# A minibinder against the helical face of ribosomal protein L7/L12

How does a small helical protein hold on to a surface where greasy side chains are interspersed with positive charges? That was the problem posed by this site on ribosomal protein L7/L12 from *Actinobaculum suis*, where leucines and an isoleucine lay among lysines, glutamines and an arginine. Nothing was tested at the bench: all structures and effects on binding were computed.

Target sequence: MGKWFGQAAEIEKLRAQVRQQEFTIAEFRKRIADLEVASLYPETSAEPAPRPVSSYFLTAEERELIAKGQKLAAIQAIRARTDLPLKDAKDLVDGAAAA

Starting binder, 87 residues: SNRLRRLERELDRLSTQVSSVLAQAIAANARPPSAAIRRRKRQLKRRAKRLRRKFRRLLRKAPGDEELRAGVEEGILWTEIIIDNLN

Predicted structure:
């Protein structure tokens, strides 16, 4: 008496779909986290942690301005593009300049 | 606060003029910079130092107002960045 209906193949297909959906969800979660970081500015209620300093937030133009020593222009360009608070934009520029 | 907003508007105007003169200096690529550019940088640096003093004065007037304090501290930071870029 067999209860086998080829369900192993269907289960593998469903597992592949779940893995694909998990990758898609992880990708969307990363995009959401990146957008939230780009939209955040310091609150006054707690000690601000140091903001991440990462050159991937900077365009090639902004990095070139920093290399020329034009920190003001770089900070203004970052704030115009991202609307980050001044402290966050300055921290990005200072971090990139120290690298 | 009306006084903080007024200082912030002054800072915005100053920042625009500073960015303009620094862009002109880069475009001219002269060594040494022209006398006109050097004179303008000195003028803008003096304005930045005066504005920094205005922010510092405002900070001392309202030590318990955290929102005012945050705005003033950002203004001071920005004037210090401007002064450094005009050296």
């Amino acid at each position: 008496m067999g209860k086998w209906f080829g369900q192993a193949a269907e289960i593998e297909k469903l597992r592949a779909q779940v893995r694909q959906q998990e990758f898609t969800i992880a990708e969307f979660r990363k995009r959401i986290a990146d957008l939230e970081v780009a939209s955040l500015y310091p609150e006054t209620s707690a000690e601000p942690a140091p903001r991440p300093v990462s050159s991937y937030f900077l365009t090639a133009e902004e990095r070139e301005l920093i290399a020329k020593g034009q920190k003001l222009a770089a900070i203004q360009a970052i704030r115009a593009r991202t609307d980050l608070p001044l402290k966050d934009a300055k921290d990005l520029v200072d971090g990139a300049a120290a690298a | 606060s009306n006084r903080l907003r007024r200082l912030e508007r002054e800072l915005d105007r100053l920042s625009t003029q500073v960015s303009s003169v620094l862009a002109q200096a880069i475009a001219a690529n002269a060594r040494p910079p022209s006398a006109a550019i050097r004179r303008r940088k000195r003028q803008l640096k003096r304005r930045a130092k005066r504005l920094r003093r205005k922010f510092r004065r405002l900070l001392r007037k309202a030590p318990g107002d955290e929102e005012l304090r945050a705005g003033v501290e950002e203004g001071i930071l920005w004037t210090e960045i401007i002064i450094d870029n005009l050296n």

The binder presented mainly helix 3, which lay against target L72, I75 and L86 and the charged residues around them, with helix 1 alongside. Each candidate carried two binder edits, made on the best design so far, called the template.

## Helix 3 and the adjoining edge of helix 1

The first candidate combined L22S with I81F. L22 had only grazed target Q70, while I81 rested on target I75, L86 and K90. One would expect this variant, from the calculation, to bind more weakly than the template. It had no reliable pose, perhaps because a rigid ring fitted poorly where isoleucine had been.

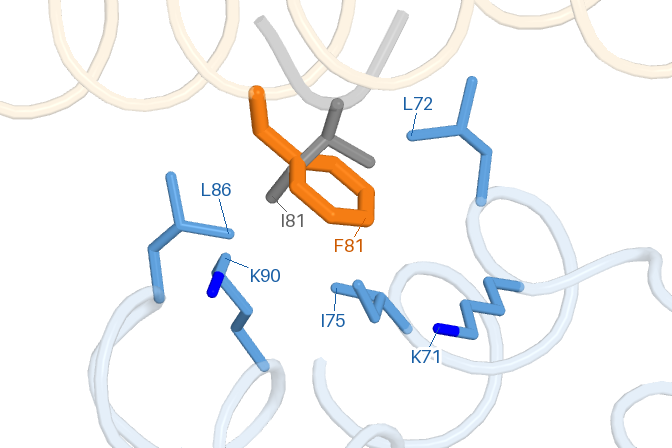
I81F near target K71, L72, I75, L86 and K90, with the old side chain gray, the new one orange and the target's residues blue. Each close-up shows one of several predicted models, with close polar atoms joined by dashes; the discussion ignores those that don't recur across predictions.

Next came L22K and E74L. L22 brushed target Q70, and E74 formed a salt bridge with target R79 while leaning on target L86. Predicted binding was diminished, with no convincing placement. Leucine could offer grease to L86 but no countercharge to the arginine.

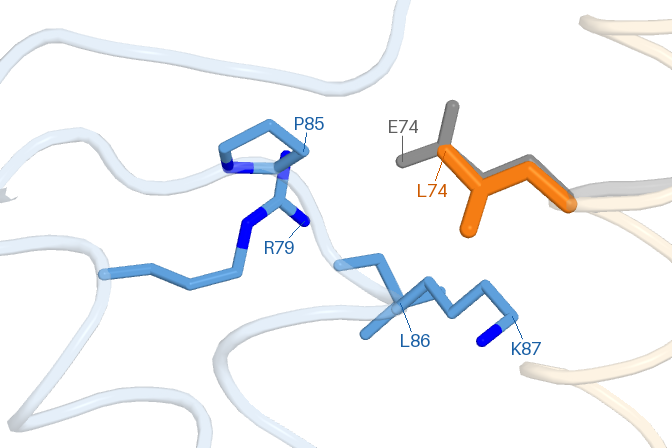
E74L overlaid on the template's pose, near target R79, P85, L86 and K87.

S19A, at a serine skimming target L72 and Q76, was paired with E74P at the salt bridge. This variant was predicted to bind less strongly, and its position was uncertain. Proline removed the charge and may also have bent helix 3.

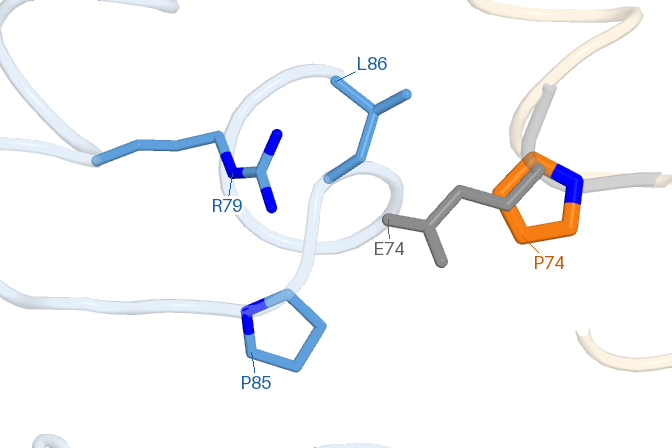
E74P overlaid on the template's pose, near target R79, P85 and L86.

I26V and N85I replaced an isoleucine lying against target Q70 and an asparagine hydrogen-bonded to the backbone of target K71 and L72. The pair was worth a look, because it hardly moved predicted binding; the template stayed. In a shifted pose, V26 grazed target A67, K68 and G69, and I85 packed against target L72. Binder E74 left target L86, and binder D84 came near the like-charged target D94. Nonpolar packing may have compensated for the lost hydrogen bonds.

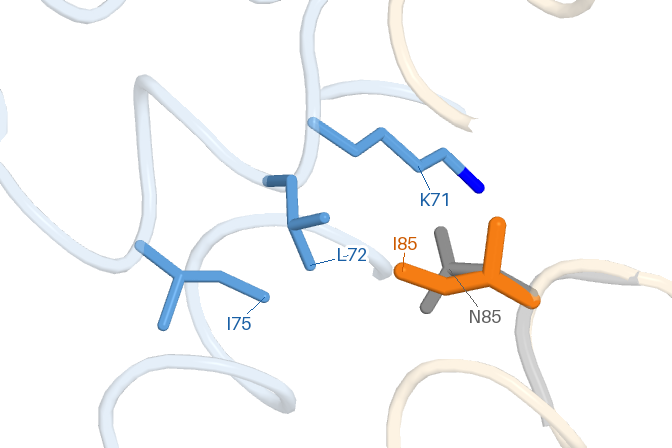
N85I near target K71, L72 and I75, with the old binder overlaid on the new pose.

L77I and I81R altered neighbours on helix 3: L77 lay along target K87 and K90, and I81 on target I75, L86 and K90. The sequence containing both was predicted to bind more loosely, and found no dependable pose. Arginine plausibly brought unwelcome positive charge to a greasy patch edged with lysines.

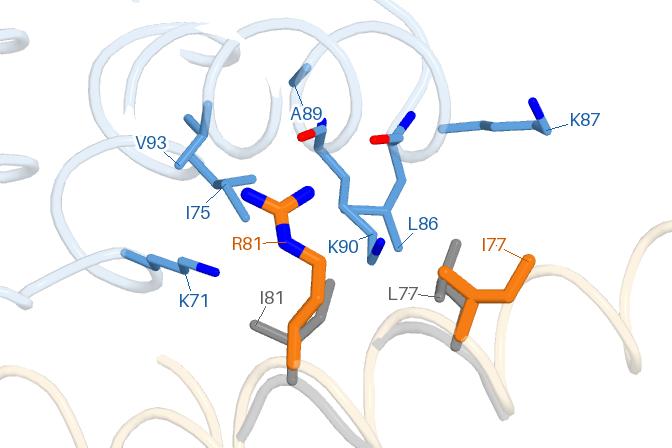
I81R and L77I overlaid on the template's pose, near target K71, I75, L86, K87, A89, K90 and V93.

L22F changed the light contact with target Q70, and E74R reversed the charge facing target R79. So, variant versus template: the variant was computed to bind more weakly. No trustworthy complex emerged, consistent with an attraction turned into repulsion.

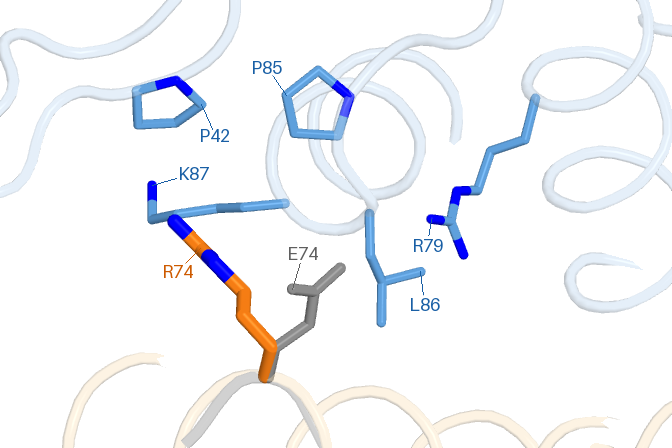
E74R overlaid on the template's pose, near target P42, R79, P85, L86 and K87.

A70G, at a binder residue with no lasting target contact, accompanied E74K at the partner of target R79. One would expect weaker binding here too, and the pose was unresolved. Lysine probably repelled the arginine, and glycine may have loosened the helix.

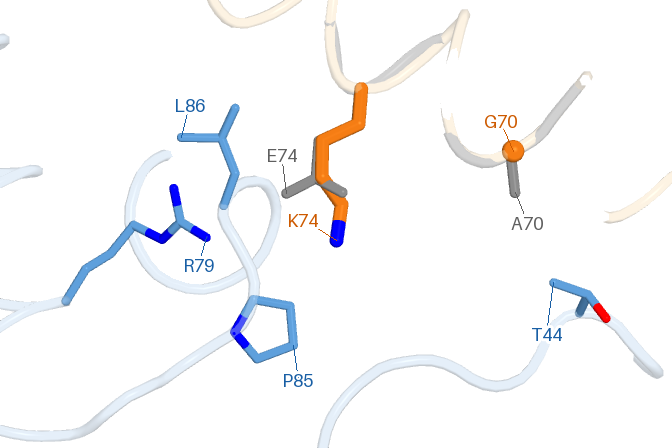
E74K and A70G overlaid on the template's pose, near target T44, R79, P85 and L86.

On helix 1, V18W and S19H enlarged a valine packed against target L72 and a serine just reaching target L72 and Q76. Modelled binding was reduced, without a credible pose. Two rings may have crowded this edge.

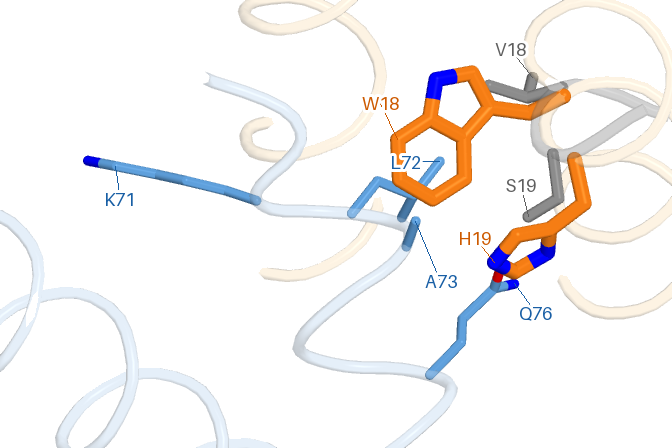
S19H and V18W overlaid on the template's pose, near target K71, L72, A73 and Q76.

## The leucine and tryptophan of helix 3

I26Y and L77W put aromatics where aliphatic chains had met target Q70 and target K87 and K90, respectively. The variant was expected to bind less strongly, and could not be placed reliably. Either ring might have been the wrong shape for its spot.

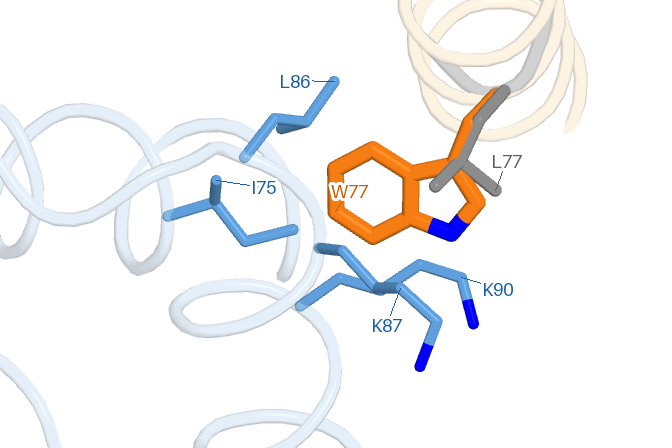
L77W overlaid on the template's pose, near target I75, L86, K87 and K90.

S15A and L77A trimmed a serine grazing target Q76 and the leucine lying along target K87 and K90. The pair impaired predicted binding and left the pose in doubt. Lysine's long hydrocarbon stem is a useful packing surface, which alanine was probably too short to cover.

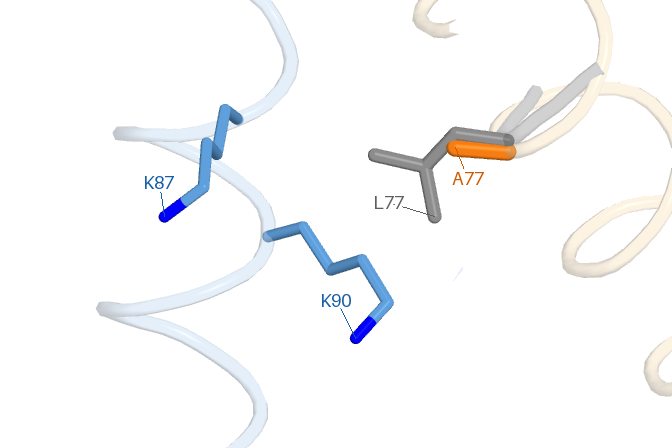
L77A overlaid on the template's pose, near target K87 and K90.

T16I changed a residue without steady target contact, and L77N made that same leucine polar. This sequence was predicted to bind more loosely, again with no settled pose. Taken with isoleucine, tryptophan and alanine, asparagine suggested that leucine's shape and greasiness both mattered, although each had a companion edit.

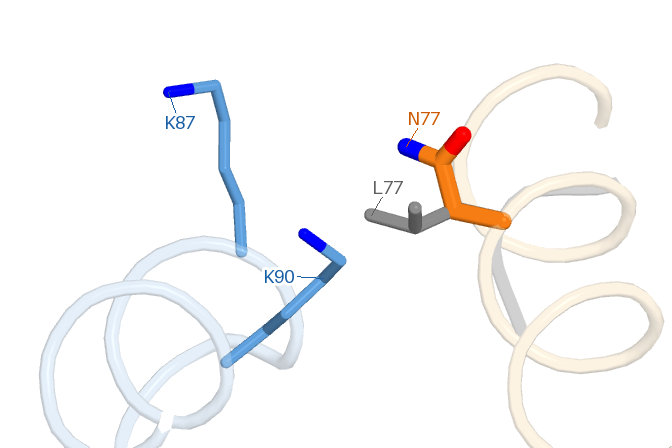
L77N overlaid on the template's pose, near target K87 and K90.

W78I and I81L changed the middle of the face, where W78 spanned target L72, I75, Q76 and L86, and I81 met target I75, L86 and K90. Against the template, the variant came out weaker in the prediction, with no secure placement. Isoleucine probably could not replace the broad indole, and leucine's different branching may have added to the loss.

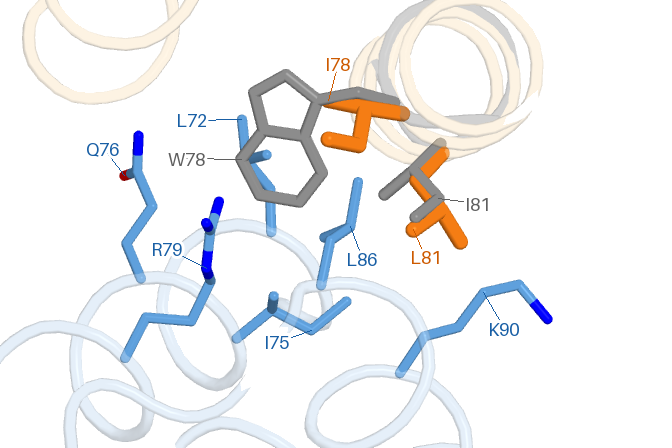
W78I and I81L overlaid on the template's pose, near target L72, I75, Q76, R79, L86 and K90.

## The periphery and helix 1

I37V in helix 2 and E66K in helix 3 changed residues that made no steady contact with the target. One would expect this variant, as modelled, to bind far more tightly, and it became the template. Neither new residue made steady contact either, so the contacts did not explain the gain. An effect on the binder's own fold was possible.

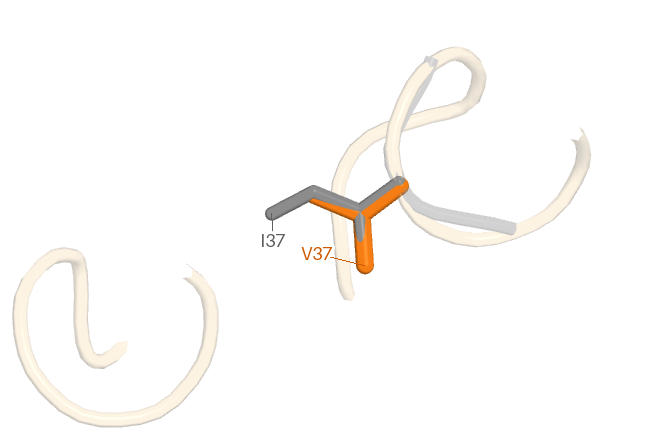
I37V, with the old binder overlaid on the new pose and no target residue close enough to draw.

D12W and V18I were examined next; D12 had no regular target partner, and V18 packed against target L72. Predicted binding was greatly diminished, and the pose was unreliable. The bulky indole or the extended β-branched side chain could have been responsible.

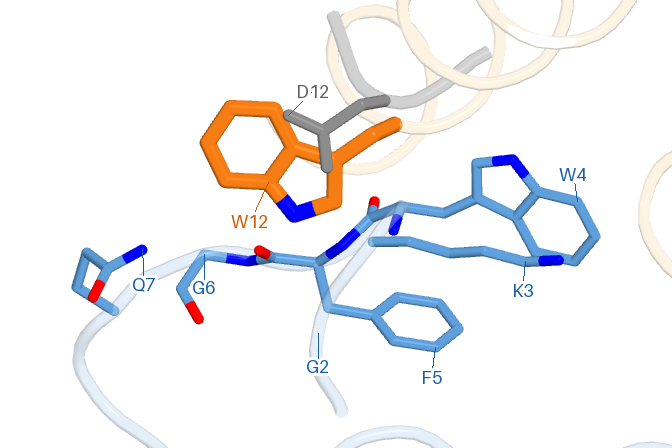
D12W overlaid on the template's pose, near target G2, K3, W4, F5, G6 and Q7.

D12F and V18L revisited the same uncontacted aspartate and the valine on target L72. This variant was predicted to bind far more strongly, and both edits entered the template. Neither F12 nor L18 held a steady target contact, but the pose shifted. Binder L22 now packed against target L72, and binder I26 against target L72 and A73. Meanwhile W78 let go of target L72 and Q76, and I82 largely withdrew from target L72. The benefit seemed indirect, with helix 1 taking over the covering of that leucine.

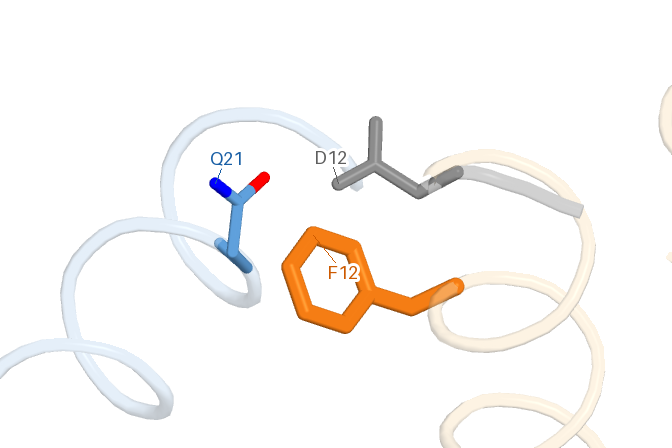
D12F near target Q21, with the old binder overlaid on the new pose.

## Along helix 3 and behind the binding face

E67R and I82R replaced a glutamate with no steady target contact and an isoleucine now just brushing target L72. The pair sharply impaired predicted binding, leaving no believable pose. The added positive charge probably suited this basic site poorly.

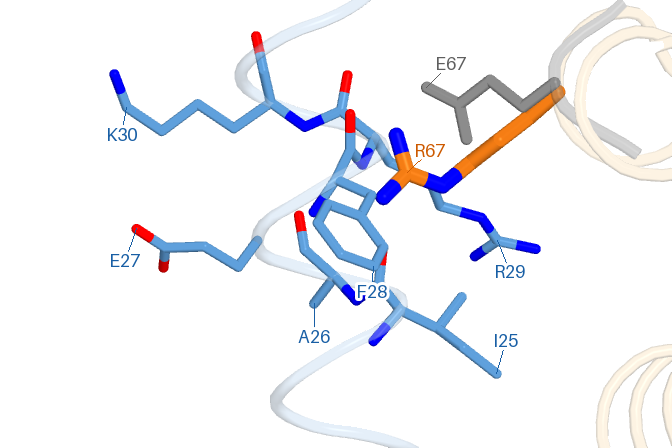
E67R overlaid on the template's pose, near target I25, A26, E27, F28, R29 and K30.

A30L enlarged an alanine grazing target Q70, while E74A removed the acid that paired with target R79 and leaned on target L86. The sequence containing them was computed to bind far more loosely. In a shifted pose, L30 packed against target Q70 and binder N29 gained a backbone hydrogen bond to it, but A74 only skimmed target L86. The new contacts apparently could not make up for the salt bridge.

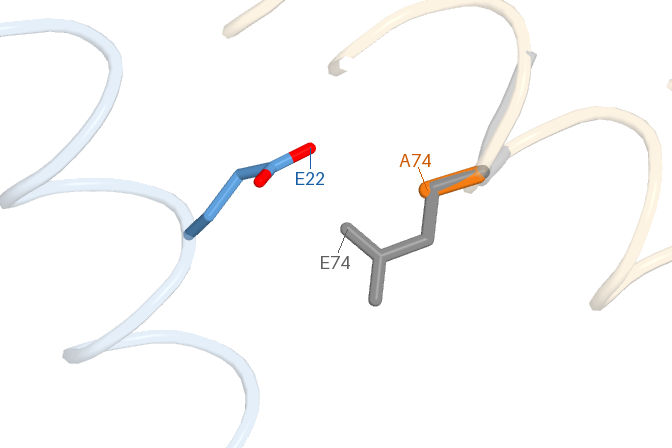
E74A near target E22, with the old binder overlaid on the new pose.

F12D restored the original aspartate, alongside K61R in helix 2; neither old residue had steady target contact. So, variant versus template: they were predicted to bind about equally, and the template was kept. The pose shifted, though both positions remained without steady contacts. Unless K61R masked a loss, phenylalanine was dispensable, which pointed to V18L as the source of the earlier gain.

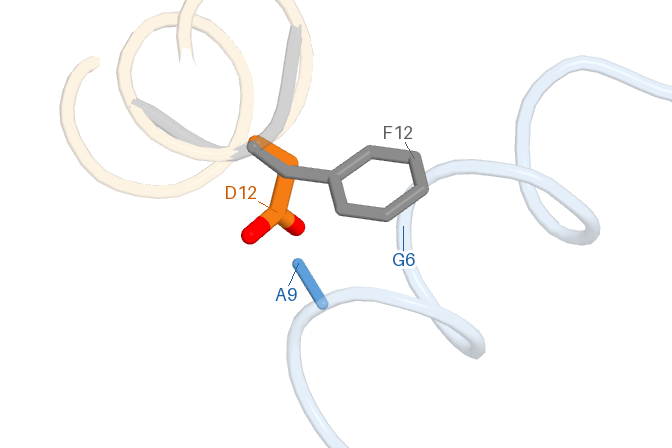
F12D near target G6 and A9, with the old binder overlaid on the new pose.

E74K and I81V altered the partner of target R79 and the isoleucine now resting on target L86 and K90. One would expect far weaker binding from this variant, which had no reliable pose. Charge reversal was the likely cause, perhaps compounded by valine's shorter reach.

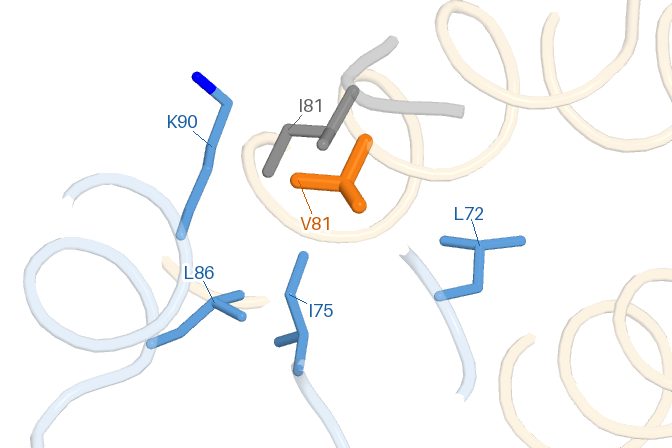
I81V near target L72, I75, L86 and K90.

## The interface as a whole

The best design carried D12F, V18L, I37V and E66K. It was predicted to bind far better than the start, with a confidently modelled interface.

Final sequence: SNRLRRLERELFRLSTQLSSVLAQAIAANARPPSAAVRRRKRQLKRRAKRLRRKFRRLLRKAPGDKELRAGVEEGILWTEIIIDNLN

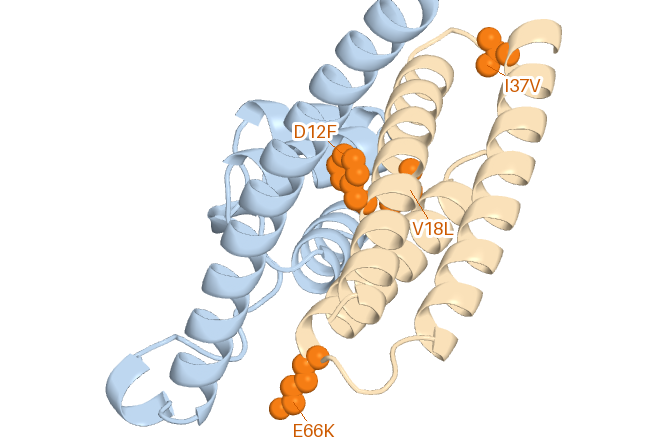
The final complex, with the target pale blue, the binder pale orange and side chains that differ from the start as orange spheres.

The predictions favored an acid at binder position 74, opposite target R79, and a well-fitted nonpolar ridge beside it: L77 on target L86 and K87, the broad W78 on target I75 and L86, and I81 on target L86 and K90. Every candidate that altered one of these fared worse, although none did so with a single edit.

On the other side, the models favored aliphatic cover for target L72 from binder L22 and I26, the latter also reaching target A73 and Q76. Leucine at binder position 18 seemed to encourage that arrangement indirectly. Position 85 also lay against target L72 and appeared to accept asparagine or isoleucine. V37 and K66 were worth keeping together, though their role was unexplained.

The predictions argued against removing or reversing the charge at position 74, putting arginine at 81 or 82, and changing the size or branching of the ridge's side chains.